# Designing a minibinder against a Cryptosporidium sulfhydryl oxidase

The target is a Cryptosporidium sulfhydryl oxidase, possibly just one domain of it.

Target sequence: MFLNYIKQFFKKISFCENQIKSQDFDFCQETNYPNNACSAQWMLLYCTISSLDEVPSKEALESIRIFISNLPDTCINTTIGDCYTEKVKNSYELLQKFTTRKEFLVWLCLVENQCRENIGLNLKSCRYSQLINRWK

Starting binder, 80 residues: DEDEELFREIARRIARLYVTGRIDDEEEAKEIARLLRRALRVRPPPAYHLIMALLQFASASGSDKFLDAVVKILEKVADP

Predicted structure:
Amino acid sequence: MFLNYIKQFFKKISFCENQIKSQDFDFCQETNYPNNACSAQWMLLYCTISSLDEVPSKEALESIRIFISNLPDTCINTTIGDCYTEKVKNSYELLQKFTTRKEFLVWLCLVENQCRENIGLNLKSCRYSQLINRWK
Amino acid sequence: DEDEELFREIARRIARLYVTGRIDDEEEAKEIARLLRRALRVRPPPAYHLIMALLQFASASGSDKFLDAVVKILEKVADP
């Protein structure tokens, strides 16, 4: 990511950076809304996996694995980002075996719930039909 | 909640560009830009975070074409 491009873009739209002060509060306790940088990544991750075909092409599978592996870097130094990073590393072999949208989507929800449990948040439903209804 | 739906719709539309490979759809790019301009107007901090996340996703995607498409959408936001 090029910081210079980002600064130029927000300057062009007259966005005042102090409007986003202290947005590094703890983790996206809400994955439905981009309250902070990490919450935004969770939302985009759910939407992207949900937009895959039920049985994605080989190219789409490889693309989504790259995306999953790179997103932990955007939540670094947050309480939940470290948890997600660990879960992705521990799931590396499993992610290589996934061939369906369902496998990726349910896995992501289970990871979120494990990380939510670690900090005492309520668990969410990981029923596939409910995930698709919410995110697709 | 209308604000949640706005951000989710933006995220869905961009996700569909990525997964379908239909990155040359000018009308979809205009619609995404329109939604982003509205998000920036009504909820600036969440809109900022979504734009940052989008640029990070596009940069990490391994697709130069998708990154270019995202940049072009943002240029439409800045220069309607």

All structures and outcomes here come from computation, with no affinity measured.

The binder sits mainly on helices 1 and 3. Helix 1 runs from target Y33 across M43 and C47 to L52, with binder R12 hydrogen-bonding to the target's C-terminal backbone. Helix 3 meets the target's P34–N36 loop, L44 and F67, while helix 4 rests against target Y5 and F9.

Each round makes several binder replacements in the best design so far and is judged against it, so individual causes can only be inferred. Replacements carry forward only where stated.

## Round 1: F7->L, H49->S, A53->Q, F57->A

Problem: We are deciding which designs to keep. Should this variant bind worse than the starting design?

Solution: Yes, far worse in the prediction, which finds no reliable pose. Binder F7, H49 and F57 originally cover target M43, P34 and F67, respectively. Shrinking them all plausibly removes too much packing.

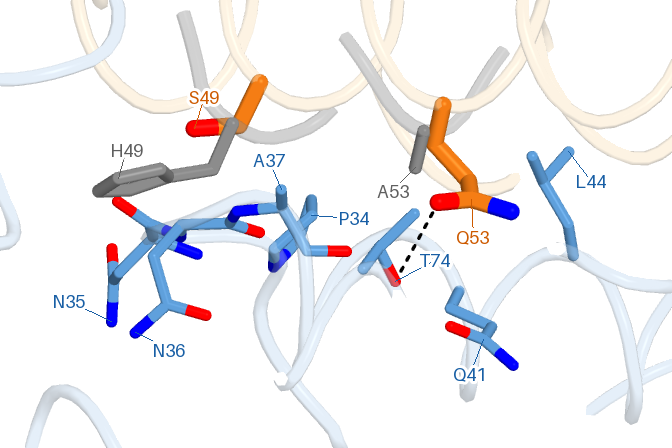
H49->S and A53->Q near target P34, N36 and Q41, with old side chains gray, new ones orange and target residues blue. In every panel, a dashed line is a polar contact in that particular model; some don't hold up in repeat predictions, and the text doesn't count them.

## Round 2: A11->I, Y48->F, I51->M, M52->L

Problem: If we introduce these replacements, should the binder improve?

Solution: No, expect a large decline. Binder I11 reaches target L44, but nearby A15 and Y18 lose packing, suggesting that the extra bulk displaces helix 1. Binder F48 also trades target F10, F15 and I20 for I13.

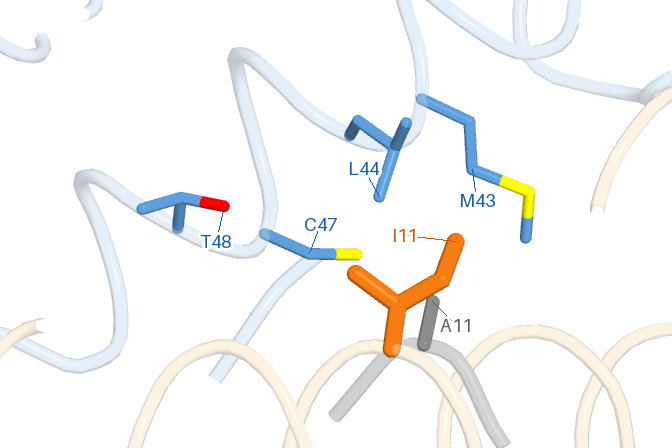
A11->I beside target M43, L44 and C47.

## Round 3: R8->L, R16->K, P46->A, F57->I

Problem: Is this variant predicted to hold the target as well as before?

Solution: Yes, and even better, so all four replacements carry forward. Binder L8 keeps the packing on target W135 while removing a positive charge near target R134. Branched binder I57 leaves target T48 but adds Q41, L71 and P72. Charge relief and a closer fit may both help.

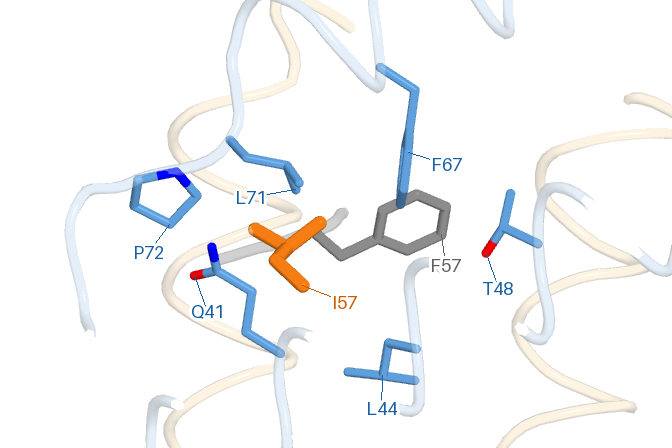
F57->I among target Q41, L44, F67 and L71.

## Round 4: R43->M, Q56->F, A60->T, L74->W

Problem: Should this variant bind worse than the best design so far?

Solution: Yes, it is predicted to be far worse. Binder F56 finds target F10, but bulky W74 only grazes target F9, and M43 cannot hydrogen-bond to target Y33. Round-to-round contacts alone leave the main cause uncertain.

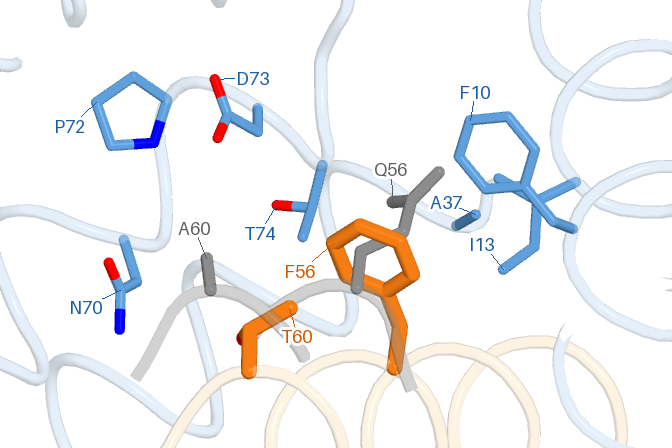
Q56->F and A60->T near target F10, N70 and P72.

## Round 5: E4->V, A11->P, K16->F, V71->A

Problem: Should we expect an improvement from these replacements?

Solution: No, expect a steep decline. Binder V4 loses some contact with target T31 and N32. Binder P11 still packs on target M43 and C47, but proline lacks a backbone NH and may distort helix 1.

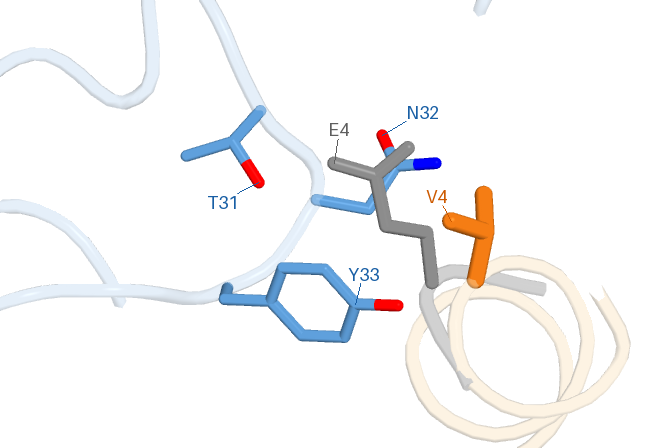
E4->V beside target T31, N32 and Y33.

## Round 6: A15->Q, Y48->H, L50->Y, A60->L

Problem: Does this variant hold on as well as before?

Solution: No, its predicted hold is much weaker, and the pose shifts. Binder Q15 leaves target C47 and T48, while Y50 now contacts both. The larger side chains may be competing for limited room.

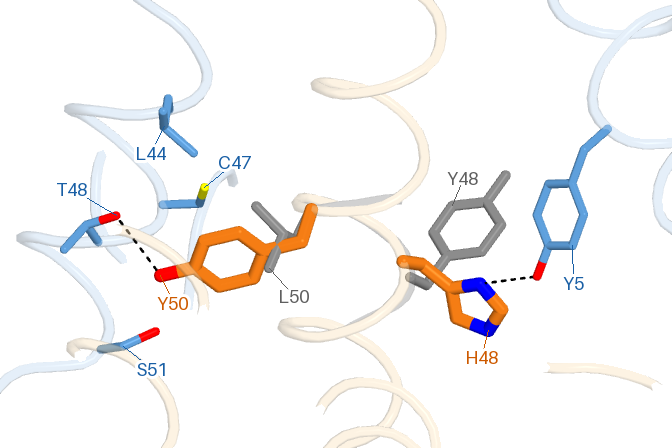
Y48->H and L50->Y near target Y5, C47 and T48, with the old binder laid onto the new pose.

## Round 7: D1->N, A15->E, H49->I, L55->D

Problem: Should this variant bind worse than the best design so far?

Solution: Yes, far worse by prediction, with no dependable pose. Binder positions 15 and 55 put charges where nonpolar side chains met target C47 and Y5. Isoleucine also cannot reproduce binder H49's hydrogen bond to the target N35 backbone.

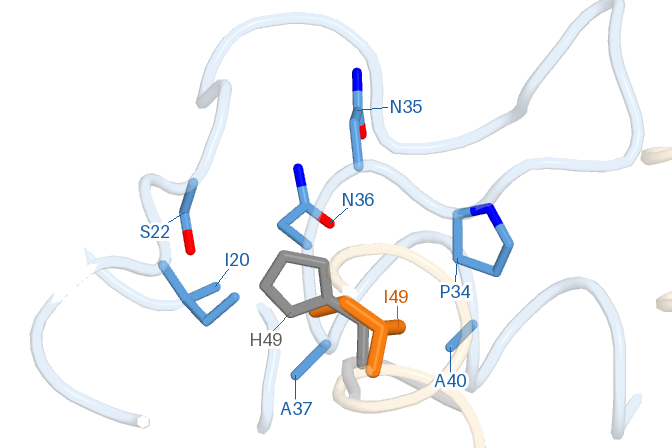
H49->I near target P34, N35 and N36, with the variant laid onto the earlier pose.

## Round 8: R43->D, Y48->Q, H49->N, L55->E

Problem: If we make these replacements, should the binder improve?

Solution: No, expect no meaningful change. Binder Q48 and E55 lose steady contact, but N49 hydrogen-bonds to the backbone of target P34 and N35, possibly compensating. Binder D43 keeps a hydrogen bond to target Y33.

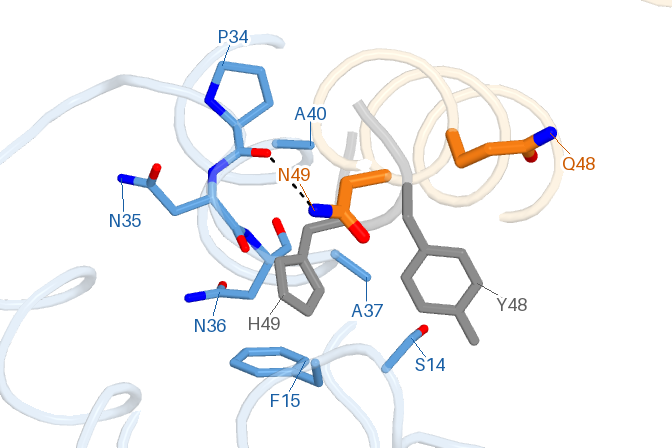
H49->N and Y48->Q near target F15, P34 and N35.

## Round 9: R43->I, I57->L, E75->L, A78->K

Problem: Is the target held as well as before?

Solution: No, less well in the model. Binder L57 keeps target L44 and F67 but loses Q41, L71 and P72, suggesting that shape matters alongside hydrophobicity. Binder positions 43 and 75 also give up hydrogen bonds to target Y33 and Y5.

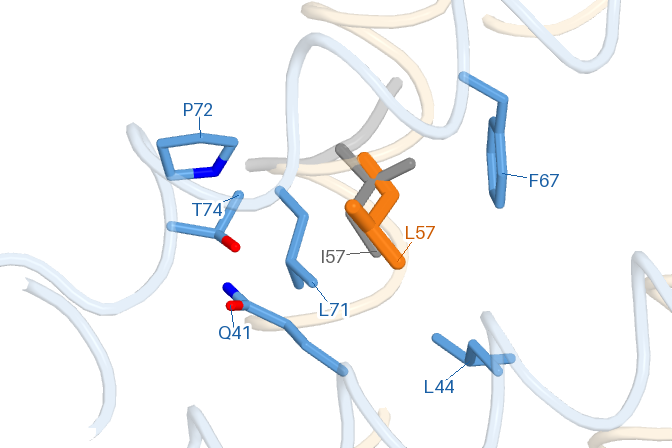
I57->L among target Q41, L44, F67 and L71.

## Round 10: A15->G, H49->N, M52->K, S63->N

Problem: Should this variant bind worse than the best design so far?

Solution: No, it is predicted to bind better, and all four replacements carry forward. Binder N49 adds a hydrogen bond to the target P34 backbone. G15 may let helix 1 settle closer, since binder R12 gains target C47 and S51. Binder K52 retains packing on target I6, and N63 makes no lasting contact.

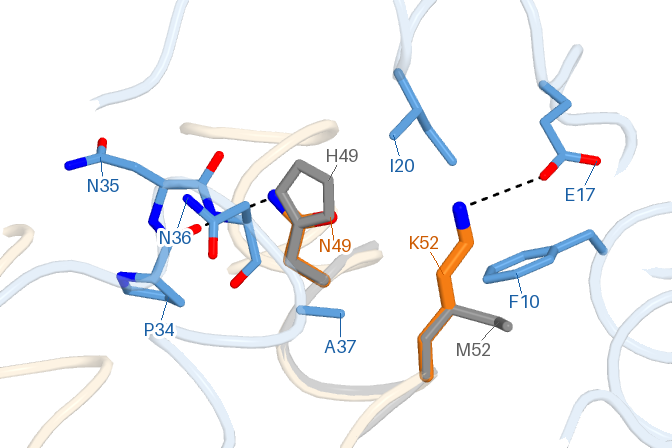
H49->N and M52->K near target F10, P34 and N35.

## Round 11: R12->Y, V19->K, Y48->K, N49->S

Problem: Should we expect these replacements to improve the binder?

Solution: No, expect a large decline, with no trustworthy pose. Tyrosine and serine probably cannot reproduce the hydrogen bonds that binder R12 and N49 make to the target backbone. The lysines bring charge to hydrophobic sites beside target L52 and F15.

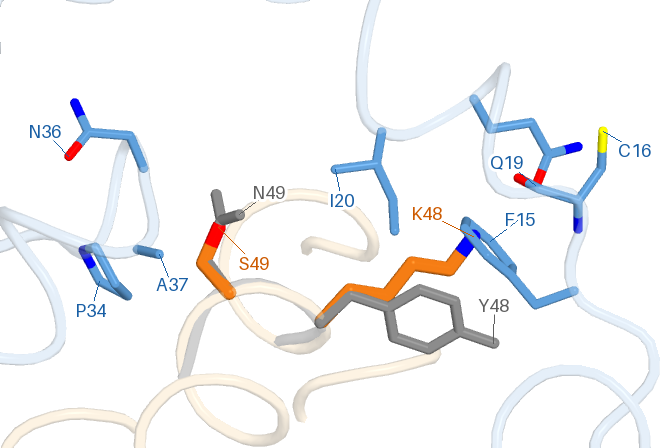
N49->S and Y48->K near target F15, I20 and P34, with the variant laid onto the earlier pose.

## Round 12: E4->R, F7->R, Y48->T, N49->D

Problem: Does this variant keep its hold on the target?

Solution: No, it is predicted to hold less well. Binder R4 approaches the like charge of target R134, and R7 loses packing on target Y33 and P34. Binder D49, lacking asparagine's donor group, loses the hydrogen bonds to the target loop.

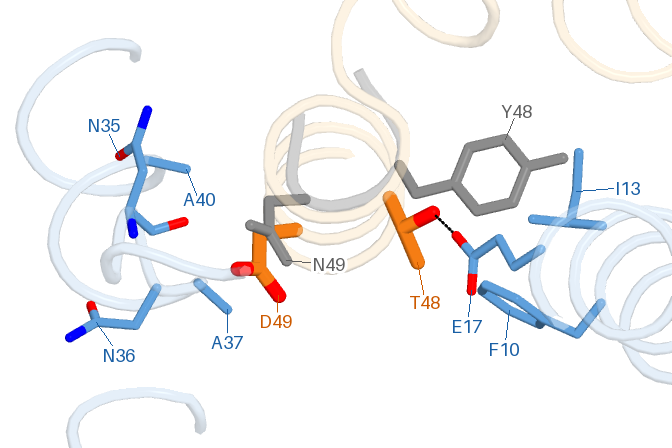
N49->D and Y48->T near target F10, N36 and A37.

## Round 13: F7->I, K16->I, Q56->D, A78->P

Problem: Should this variant bind worse than the best design so far?

Solution: No, about the same in the prediction. Binder I7 loses target Y33 but still covers P34 and M43, so an aromatic ring seems optional. Binder D56 stays against target T74, and P78 may be tolerated because it lies near the chain's end.

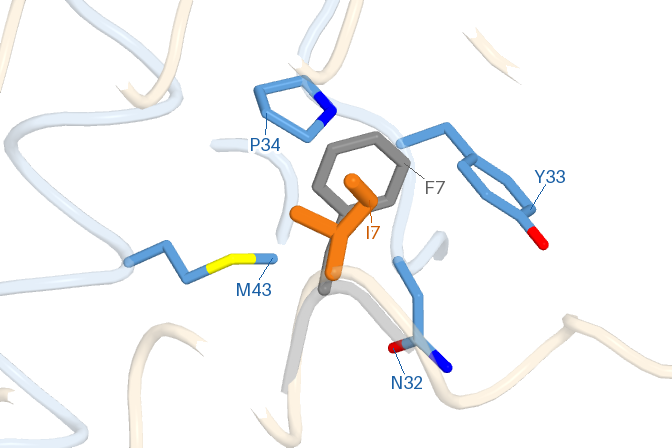
F7->I beside target Y33, P34 and M43.

## Round 14: G15->A, Y18->R, N49->P, Q56->L

Problem: If we introduce these replacements, should the binder improve?

Solution: No, expect a sharp decline. Binder P49 loses the hydrogen bonds to the target loop, and R18 loses the one to the target S63 backbone. Binder A15 regains target C47 as R12 loses it, though earlier designs accommodate this alanine.

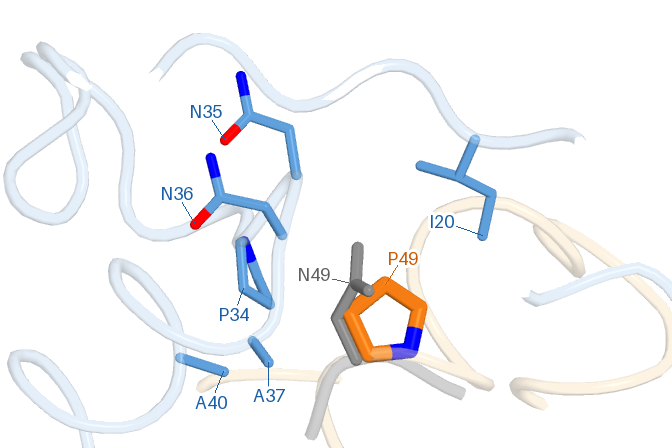
N49->P beside target P34, N35 and A37.

## Round 15: L8->E, A46->L, Y48->N, N49->Y

Problem: Is the target held as well as before?

Solution: No, the modelled hold is far weaker, and the pose moves. Binder E8 forms a salt bridge with target R134 but gives up packing on M43 and W135. Binder Y49 touches the target loop without asparagine's hydrogen bonds.

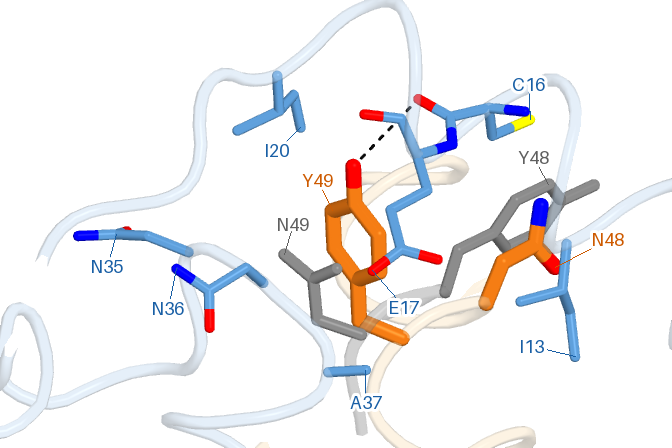
N49->Y and Y48->N near target I13, N35 and N36.

## Round 16: K16->I, Y18->N, Y48->F, N49->L

Problem: Should this variant bind worse than the best design so far?

Solution: Yes, it is predicted to be much worse. Shorter binder N18 loses target S63 and F67. Binder L49 packs along target P34–A37 but leaves that backbone without a side-chain donor, which packing seems unable to replace.

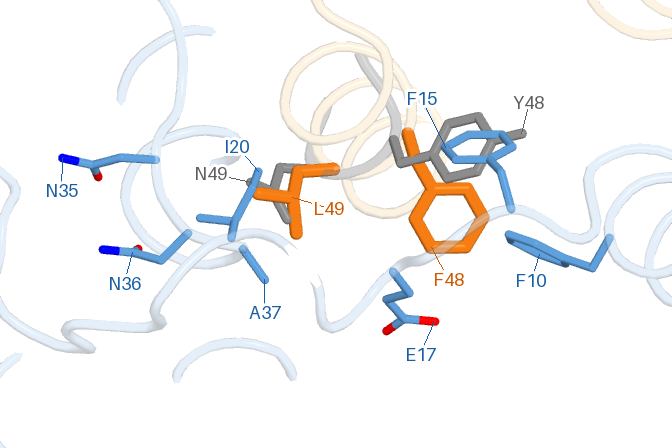
N49->L and Y48->F near target F15, N35 and N36.

## Round 17: R43->M, Y48->L, L74->Y, A78->E

Problem: Should we expect an improvement from these replacements?

Solution: No, expect little change. Binder L48 moves to target F9, which Y74 leaves, while K16 gains a hydrogen bond to the target S51 backbone. Gains may offset losses, and binder Y48 and R43 again appear replaceable.

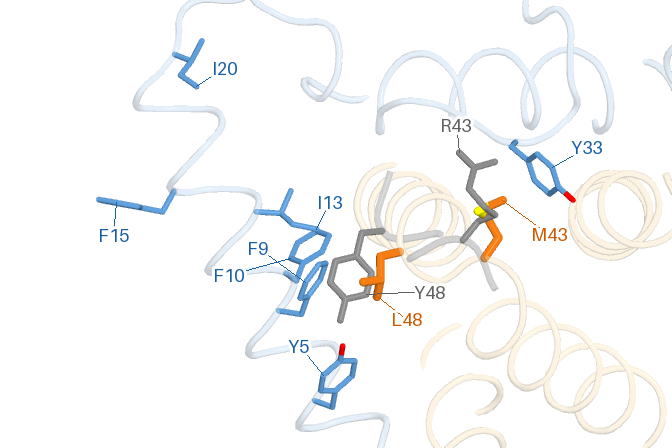
Y48->L and R43->M near target F9, F10 and Y33.

## Round 18: L8->R, G15->A, N49->F, K52->E

Problem: Does this variant hold on as well as before?

Solution: No, its predicted hold is much weaker. Binder F49 spreads over the target loop without hydrogen-bonding to it, and E52 loses target I6. R8 and A15 merely restore starting residues, so positions 49 and 52 are likelier causes of so large a drop.

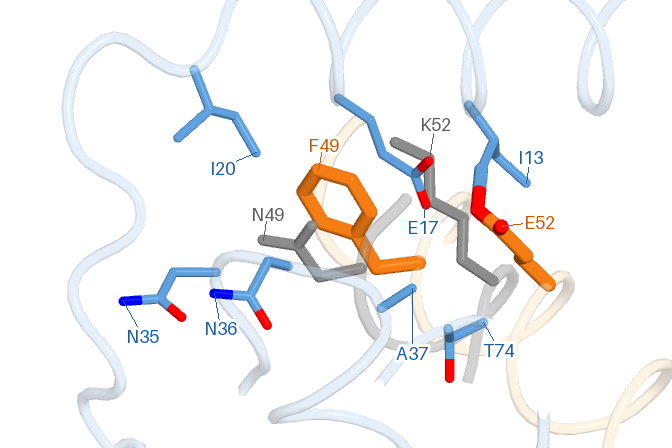
N49->F and K52->E near target I20, N35 and A37.

## What this target wants

The best design overall comes from round 10, includes round 3's replacements and has a confidently predicted interface.

Final sequence: DEDEELFLEIARRIGKLYVTGRIDDEEEAKEIARLLRRALRVRPPAAYNLIKALLQIASASGNDKFLDAVVKILEKVADP

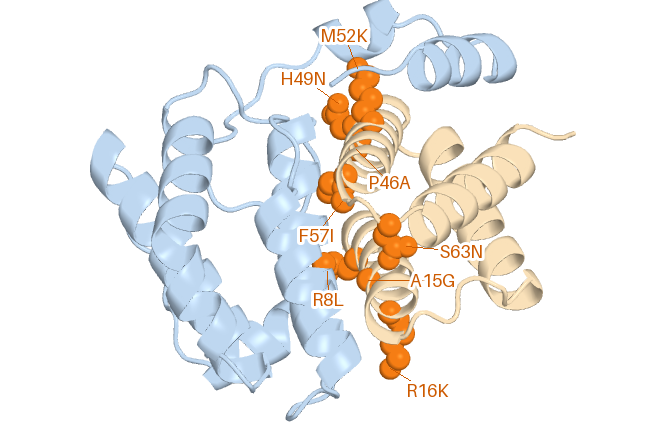
The final complex, with target pale blue, binder pale orange and side chains that differ from the start as orange spheres.

The predictions favor a compact hydrogen-bond donor at binder position 49, facing the target P34 and N35 backbone. Asparagine looks best and histidine workable, while every variant with another residue there declines. Binder R12 and Y18 also appear worth keeping for their hydrogen bonds to the target backbone.

Hydrophobic packing supports these polar contacts. On the binder, the models favor isoleucine at 57 against target L44 and F67, leucine at 8 against target W135, and phenylalanine or isoleucine at 7 over target P34 and M43. Binder positions 11 and 15, near target C47, seem best kept small. Positions 43 and 48 are more forgiving.

The predictions argue against positive charge near target R134, proline within helix 1, and trading hydrogen bonds to the target loop for bulk. Since no replacement is tested alone, each preference remains an inference.